Q: The target is an ImmA/IrrE family metallo-endopeptidase from Gammaproteobacteria.

Target sequence: MSIYDYAEMSPNKLLKKLDLWSVPVDLESICEKLGVETKTSTDWGKSHSGEITVDGNRKIHIWVNGFDAPNRQRFTLAHEIAHLINDIIPDLDNIGVNDSFKDEDFTLNRDGRQDPVEYRANDYAARLLMPKPLIIQHGKQLIKRLKEVLNVDKVPLTKFISSMSAEFKVSEQAMEIRLKTLDLI

Starting minibinder: ETVELTKKEFFELRDKLDEAVDKDPKKYRNARNDLFDKHYPGIAGLGSSGKLEVSKKRYDKYLKAVKEAE

The predicted pose of the binder on its target:
């Protein structure tokens, strides 16, 4: 039951362990069950999208930019959960008092150098929001419903993507990328 | 010597390494992280028909980790 037990769990294992295997994925319940406080910031303007901090009492806080669109806020929260699981919990005892892990602190630079930690966090976030088994299950059900509703033999790809993105509460771009990555379209 | 991976093959390998990490994080995290740290940026920019070149030595290490965990 310790937060340390969740270190480096894959998205599917995390969701099943917490009994949150559902569509859309309830990211706020993940944080609640892990004892992580989530907050919205309106002080950042456009400077960054999210932040995760550890305070002096080892309490963990996730902040998302309240001016971002709702689906962007969801992706930001999933991204910070990725850092929680893979970067913070494994090293929690070594994090200094009042240390913070701001998005801007993990970015190496703007000259095209890559930050592998951020790529892993983005990949984790996509898999957390759009788990492959749930994509397949809901995709099959949706195709059946759309064929009946639209009275067609084949569902237009754009309609499938828009309907799937609405069910999972992600952007159409994120859903399209996910489906292509999974070789389902 | 290199091995060529499609985008699909890269993500299948990643999924299998994640399953290995779920079974034994300390044993397999380095292989999973090495795959991402060395190759994901190249895959992110790759078109659907493109292929990533991976050294044979690294590829065999990833496959060994996957097979050990299965």
């Amino acid at each position: 039951m310790s937060i340390y037990d969740y270190a480096e769990m894959s998205p599917n294992k995390l969701l099943k362990k917490l009994d949150l295997w559902s569509v859309p994925v309830d990211l706020e319940s993940i944080c609640e069950k892990l004892g992580v406080e989530t907050k919205t910031s309106t002080d950042w303007g456009k400077s960054h999208s999210g932040e995760i901090t550890v305070d002096g009492n080892r309490k963990i806080h996730i902040w998302v930019n309240g001016f971002d669109a709702p689906n962007r806020q969801r992706f930001t929260l999933a991204h910070e959960i990725a850092h929680l699981i893979n970067d913070i919990i494994p090293d929690l005892d070594n994090i200094g008092v009042n240390d913070s892990f701001k998005d801007e602190d993990f970015t190496l630079n703007r000259d095209g150098r890559q930050d592998p930690v951020e790529y892993r966090a983005n990949d984790y976030a996509a898999r957390l929001l759009m788990p492959k088994p749930l994509i397949i299950q809901h995709g099959k059900q949706l195709i059946k419903r759309l064929k009946e509703v639209l009275n067609v033999d084949k569902v237009p790809l754009t309609k499938f993507i828009s309907s799937m993105s609405a069910e999972f509460k992600v952007s159409e771009q994120a859903m399209e990328i996910r489906l292509k990555t999974l070789d389902l379209i | 010597e290199t091995v060529e991976l499609t985008k699909k093959e890269f993500f299948e390998l990643r999924d299998k390494l994640d399953e290995a990490v779920d079974k034994d994080p300390k044993k397999y995290r380095n292989a999973r992280n090495d795959l991402f740290d060395k190759h994901y940026p190249g895959i992110a920019g790759l078109g659907s028909s493109g292929k990533l070149e991976v050294s044979k030595k690294r590829y065999d290490k990833y496959l060994k980790a996957v097979k050990e965990a299965e």

A: All structures and binding outcomes discussed here come from computational prediction rather than measurement.

Q: What do the binder mutations F11->Y, in helix 1, and K57->E, in helix 3, do?

A: The pair is predicted to be beneficial, and this mutant becomes the current lead. Tyrosine keeps phenylalanine's contact with target T181 and adds a hydrogen bond to target Y119. That bond is a plausible cause, since position 57 makes no lasting contact before or after, but the two effects cannot be separated.

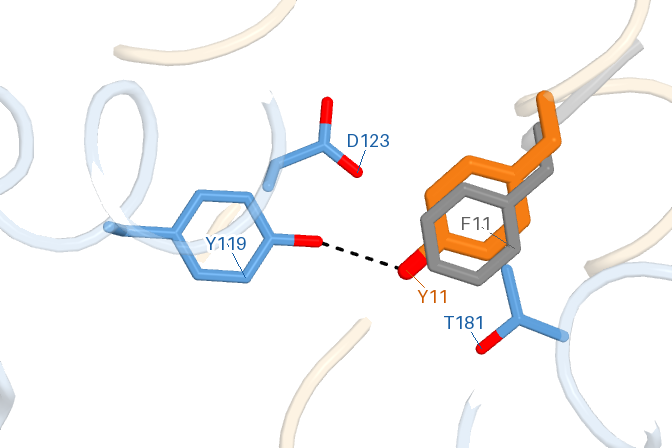
F11->Y beside target Y119, D123 and T181, with the old side chain gray, the new one orange and target residues blue. Each close-up shows one of several predicted models, with close polar atoms joined by dashes; the discussion ignores those that don't recur across predictions.

Q: How does P41->K, in helix 2, fare?

A: It is predicted to be neutral and is not kept. Neither proline nor lysine engages the target steadily here. Elsewhere, binder Y40 gains contact with target P116, while binder K8 loses its salt bridge to target D183.

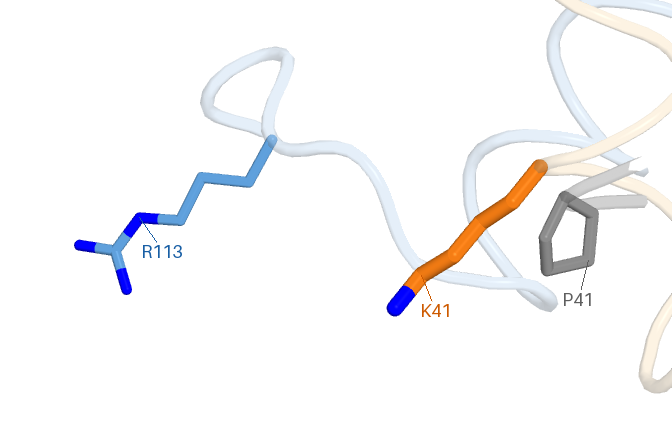
P41->K with target R113.

Q: What about R14->Q with F36->M?

A: Predicted binding is weaker, so the lead stands. Binder R14 forms a salt bridge with target D123 while lying against the like-charged R127. Glutamine stays against R127 but offers D123 only a hydrogen bond. In helix 2, methionine retains the F36 contacts with target R120 and D123 but misses Y119. Either mutation could be responsible.

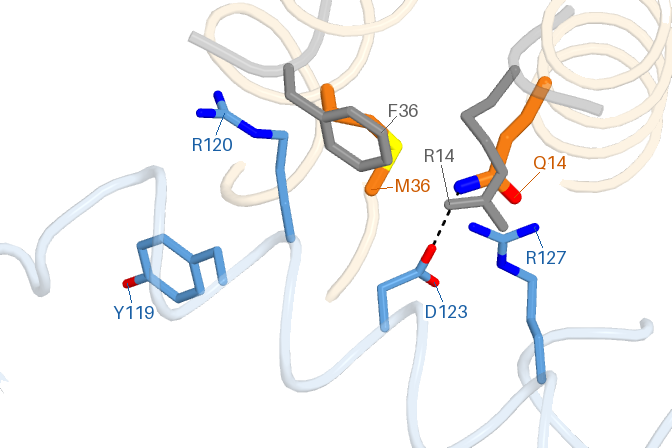
R14->Q and F36->M with target Y119, R120, D123 and R127.

Q: And K8->F together with N33->P?

A: Computed binding goes down, and both are dropped. Phenylalanine rests against target L182 and D183 but cannot replace lysine's salt bridge to D183. Proline all but loses the N33 contact with target R120 and, lacking a backbone NH, may strain helix 2. Binder R32 also loses its salt bridge to target E8.

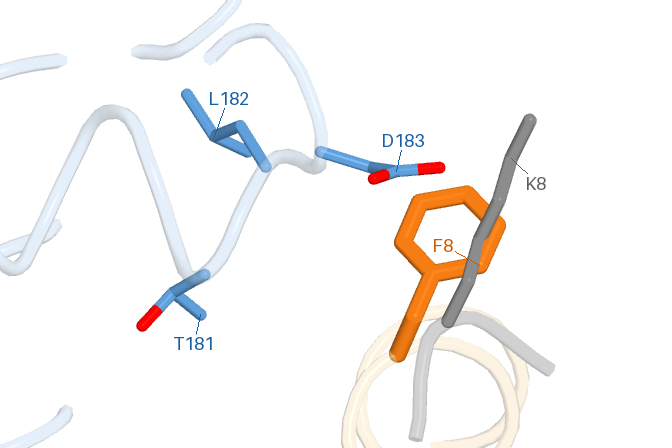
K8->F with target T181, L182 and D183.

Q: What happens with Y11->G and D22->Q?

A: This mutant is computed to be unfavorable and is set aside. Glycine gives up tyrosine's contacts with target Y119 and T181. Binder D22 hydrogen-bonds to the side chain and backbone of target S10 and, through its own backbone, to K13. Glutamine merely leans on M9 and K13. Both losses could matter.

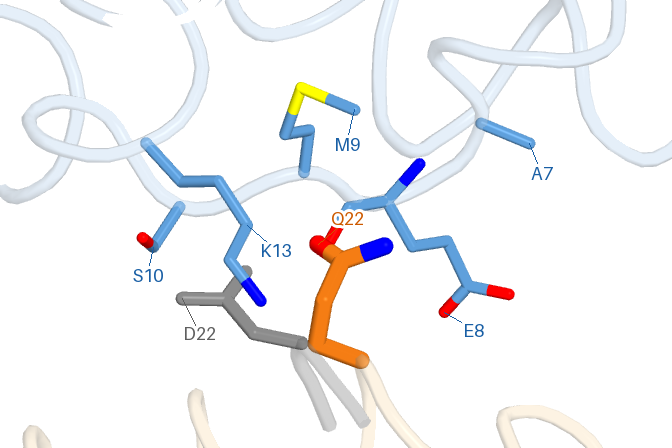
D22->Q with target A7, E8, M9, S10 and K13.

Q: How does R14->N do alongside H39->F?

A: The combination is predicted to be deleterious, leaving the lead unchanged. The short, polar asparagine scarcely reaches target D123 and loses contact with R127. Position 39 has no stable target contact with either side chain, so position 14 is the likelier cause, though an effect on the binder's fold is possible.

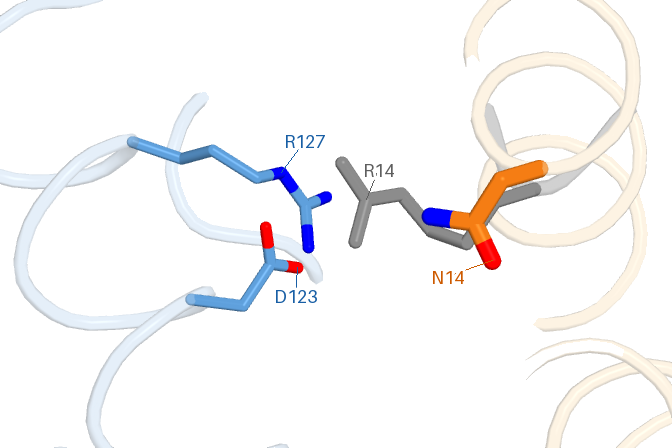
R14->N with target D123 and R127.

Q: What comes of F36->W and Y40->N, both in helix 2?

A: Predicted binding is weaker, and neither is retained. Tryptophan covers the same target residues as phenylalanine: Y119, R120 and D123. Asparagine still meets Y119 but loses tyrosine's contact and hydrogen bond with target Q114, in a loop. Its shorter reach may be the problem, though tryptophan's bulk could contribute.

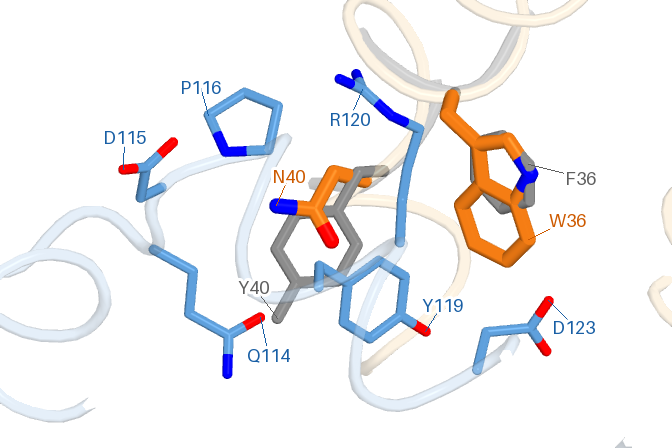
F36->W and Y40->N with target Q114, P116, Y119, R120 and D123.

Q: What about V21->N and D22->M, in helix 1?

A: Computed binding goes down sharply, and the mutant is discarded. The prediction no longer places the binder reliably, so no new contacts can be described. V21 only grazes target E8 in the lead, whereas D22 hydrogen-bonds to S10. Methionine's side chain cannot reproduce that bonding, which suggests a cause without excluding V21->N.

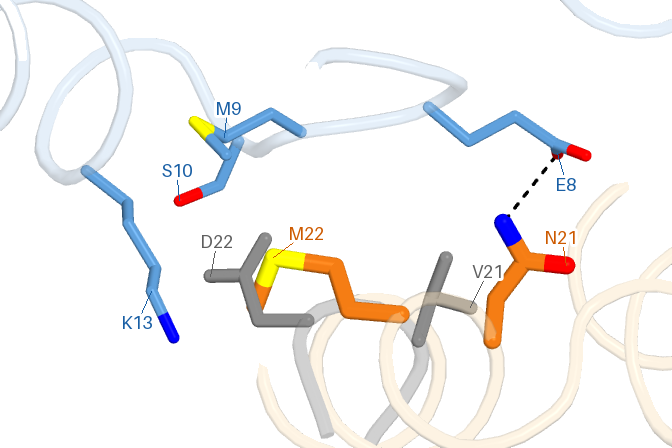
D22->M and V21->N with target E8, M9, S10 and K13.

Q: What if P41->K is paired with G47->L?

A: Predicted binding is much stronger, and both enter the current lead. Where glycine makes no steady contact, leucine lies against target K180, whose long hydrocarbon stem suits a nonpolar partner. Binder K7 now hydrogen-bonds to the K180 backbone and takes over the D183 salt bridge from K8. Binder K41 just brushes target Q114, and P41->K alone is neutral, so leucine probably drives the gain.

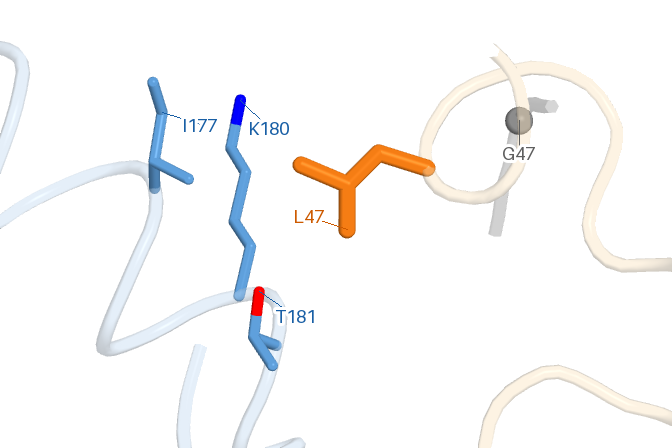
G47->L with target I177, K180 and T181, the old binder laid onto the new pose.

Q: How do Y11->F and R14->F fare together?

A: They are predicted to be strongly deleterious and are not adopted. Both tyrosine and phenylalanine at 11 touch target T181, and this lead already lacks the hydrogen bond to Y119. Phenylalanine at 14 stays against target R127 but forfeits the D123 salt bridge, while binder N33 loses a hydrogen bond to target R120. A rigid ring may fit poorly at 14, though the contacts do not fully explain so large a drop.

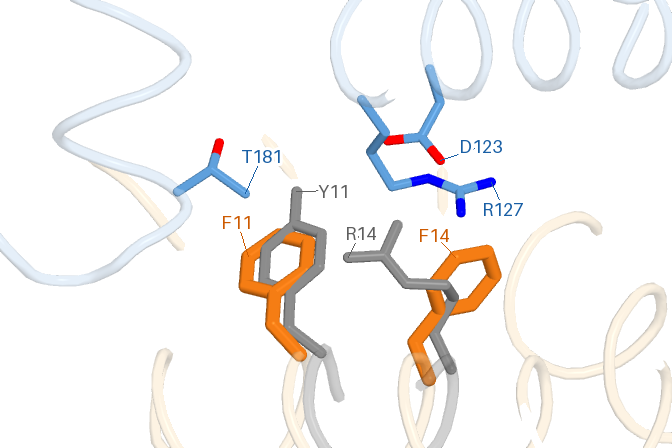
R14->F and Y11->F with target D123, R127 and T181.

Q: And K7->L with D37->K?

A: Computed binding is essentially unchanged, so the lead stays. Leucine trades lysine's bonds to target K180 and D183 for contact with T181. Lysine at 37 loses aspartate's salt bridge to target R120 and hardly reaches P116. The new nonpolar contact may compensate, or those salt bridges may contribute little.

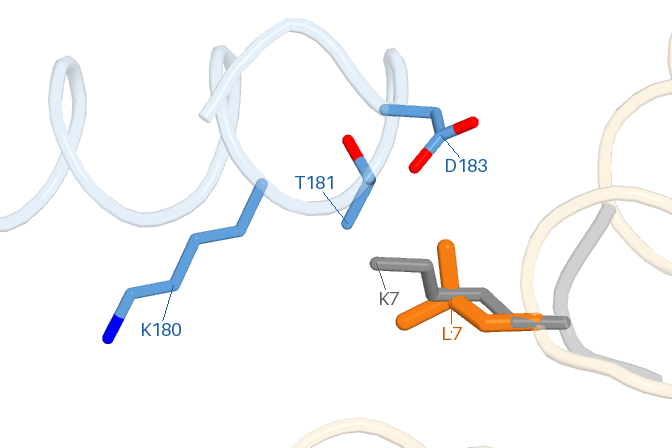
K7->L with target K180, T181 and D183.

Q: What do D18->Y and G42->Q do?

A: They are computed to be favorable, making this mutant the current lead. Tyrosine gives up aspartate's salt bridge to target R127 but spreads across S10, Y124 and R127, and binder D15 picks up the pairing with R127. Position 42 stays clear of the target, so the ring's broader coverage is the likelier explanation.

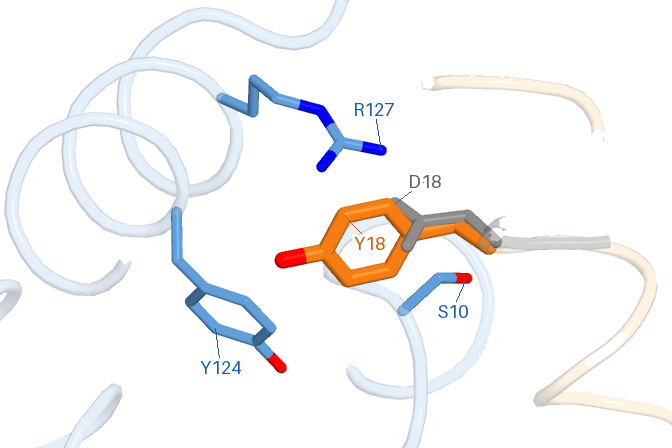
D18->Y with target S10, Y124 and R127.

Q: What about R14->L on its own?

A: Predicted binding is stronger, and leucine joins the current lead. It loses the salt bridge to target D123 but keeps contact with R127 and removes a positive charge close to R127 and R178. Binder Y18 now hydrogen-bonds to D123 and reaches target P11. Leucine may relieve repulsion while Y18 satisfies D123, an option absent from the earlier mutants at 14.

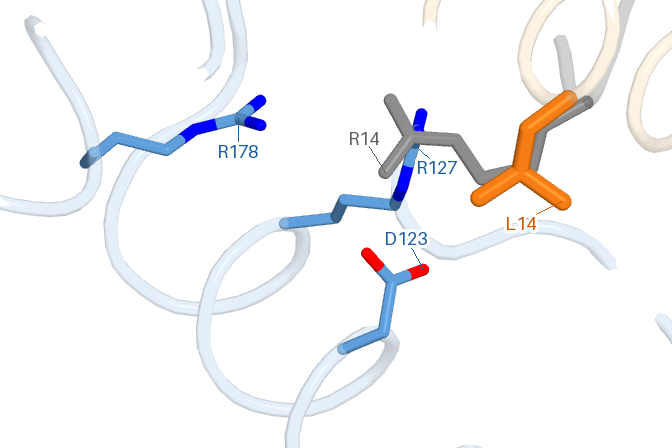
R14->L with target D123, R127 and R178.

Q: How does D22->E with R32->Y turn out?

A: It is computed to be highly unfavorable and is rejected. Glutamate keeps the charge and a hydrogen bond to target S10, but the bonds to the S10 backbone and K13 disappear, suggesting that length matters. Tyrosine at 32 exchanges the salt bridge to target E8 for contact with R120 and a hydrogen bond to D123, which binder Y18 no longer makes. Either change could be costly.

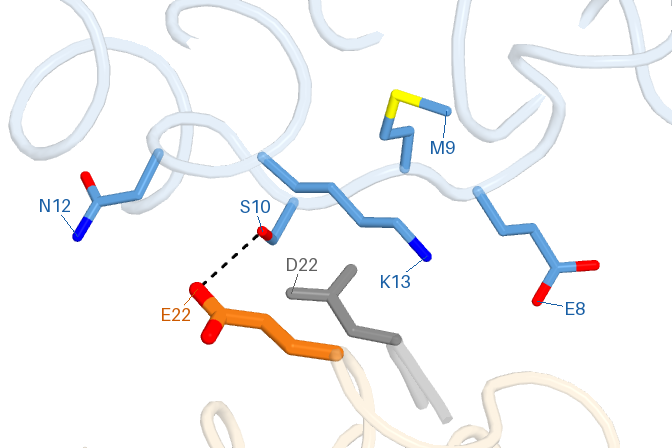
D22->E with target E8, M9, S10, N12 and K13.

Q: And R29->E with F36->Y?

A: The pair is predicted to be neutral and is not carried forward. Glutamate turns arginine's salt bridge with target E8 into a like-charge encounter. Tyrosine preserves phenylalanine's contacts and hydrogen-bonds to target D123, while binder Y18 loses that bond. Gains and losses may cancel.

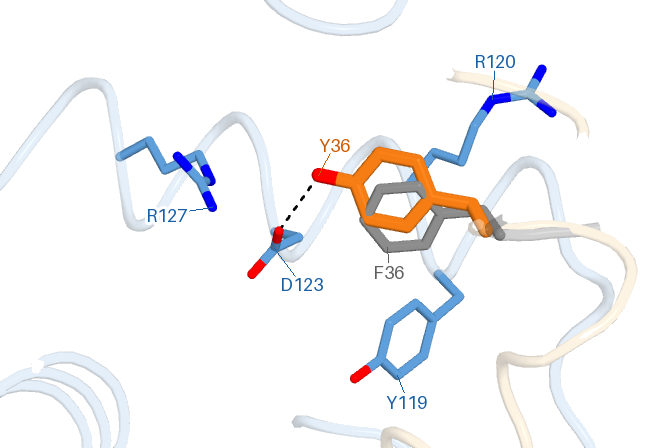
F36->Y with target Y119, R120, D123 and R127.

Q: What happens with K7->E and R29->Q?

A: Computed binding goes down steeply, so the lead holds. Glutamate loses lysine's bonds to target K180 and D183, and binder L47 comes away from target I177 and K180. Glutamine still touches target E8, without a salt bridge. Since earlier mutants tolerate L7 and E29, a negative charge near D183 may be unsettling this end of the interface, though neither mutation is isolated.

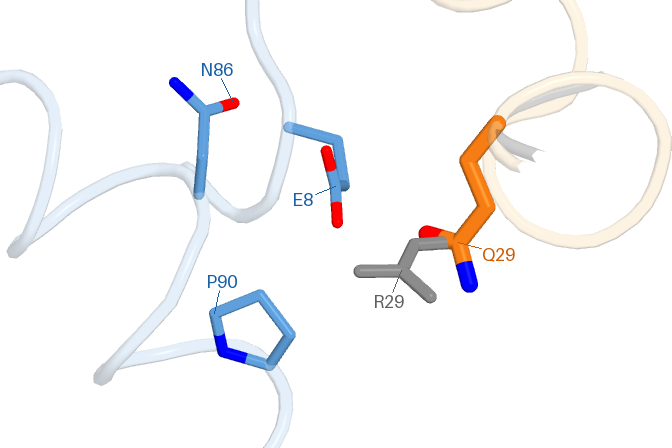
R29->Q with target E8, N86 and P90.

Q: Which design is best overall?

A: It is the lead carrying F11->Y, R14->L, D18->Y, P41->K, G42->Q, G47->L and K57->E. Its predicted binding is much stronger than the starting design's, and its interface is modelled with confidence.

Final sequence: ETVELTKKEFYELLDKLYEAVDKDPKKYRNARNDLFDKHYKQIAGLLSSGKLEVSKERYDKYLKAVKEAE

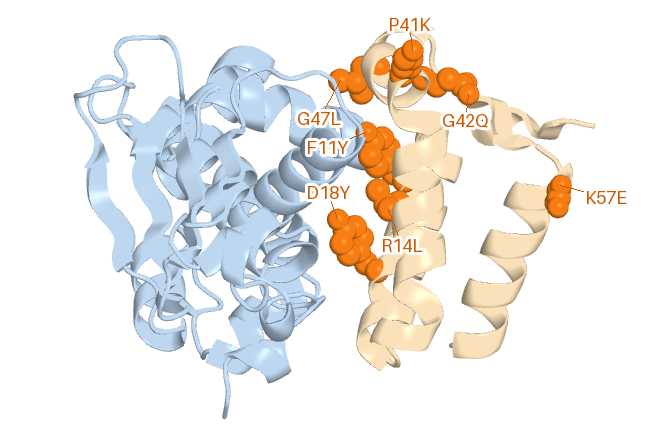
The final complex, with the target pale blue, the binder pale orange and side chains that differ from the start as orange spheres.

Q: What does this target want from a binder?

A: The predictions favor nonpolar and aromatic side chains against the target's helices. Leucine at binder position 47 covers target I177 and K180, and tyrosine at 11 meets T181. Tyrosine at 18 spans S10, P11, Y124 and R127 and bonds to D123, with leucine at 14 and aspartate at 15 also meeting R127. Phenylalanine, or possibly tyrosine, at 36 and tyrosine at 40 cover the stretch from P116 to D123.

At the target's loops, the predictions favor polar partners: a short aspartate at binder 22 for S10 and nearby K13, and lysine at 7 for D183. Binder R29 and R32 pair with target E8, and binder D37 with target R120, though the salt bridges from 7, 29 and 37 appear replaceable.

They disfavor longer side chains at 22, glutamate at 7, glycine at 11, proline at 33, asparagine at 40, and glutamine, asparagine or phenylalanine at 14. Each of those cautions comes from a double mutant, so the individual blame remains an inference.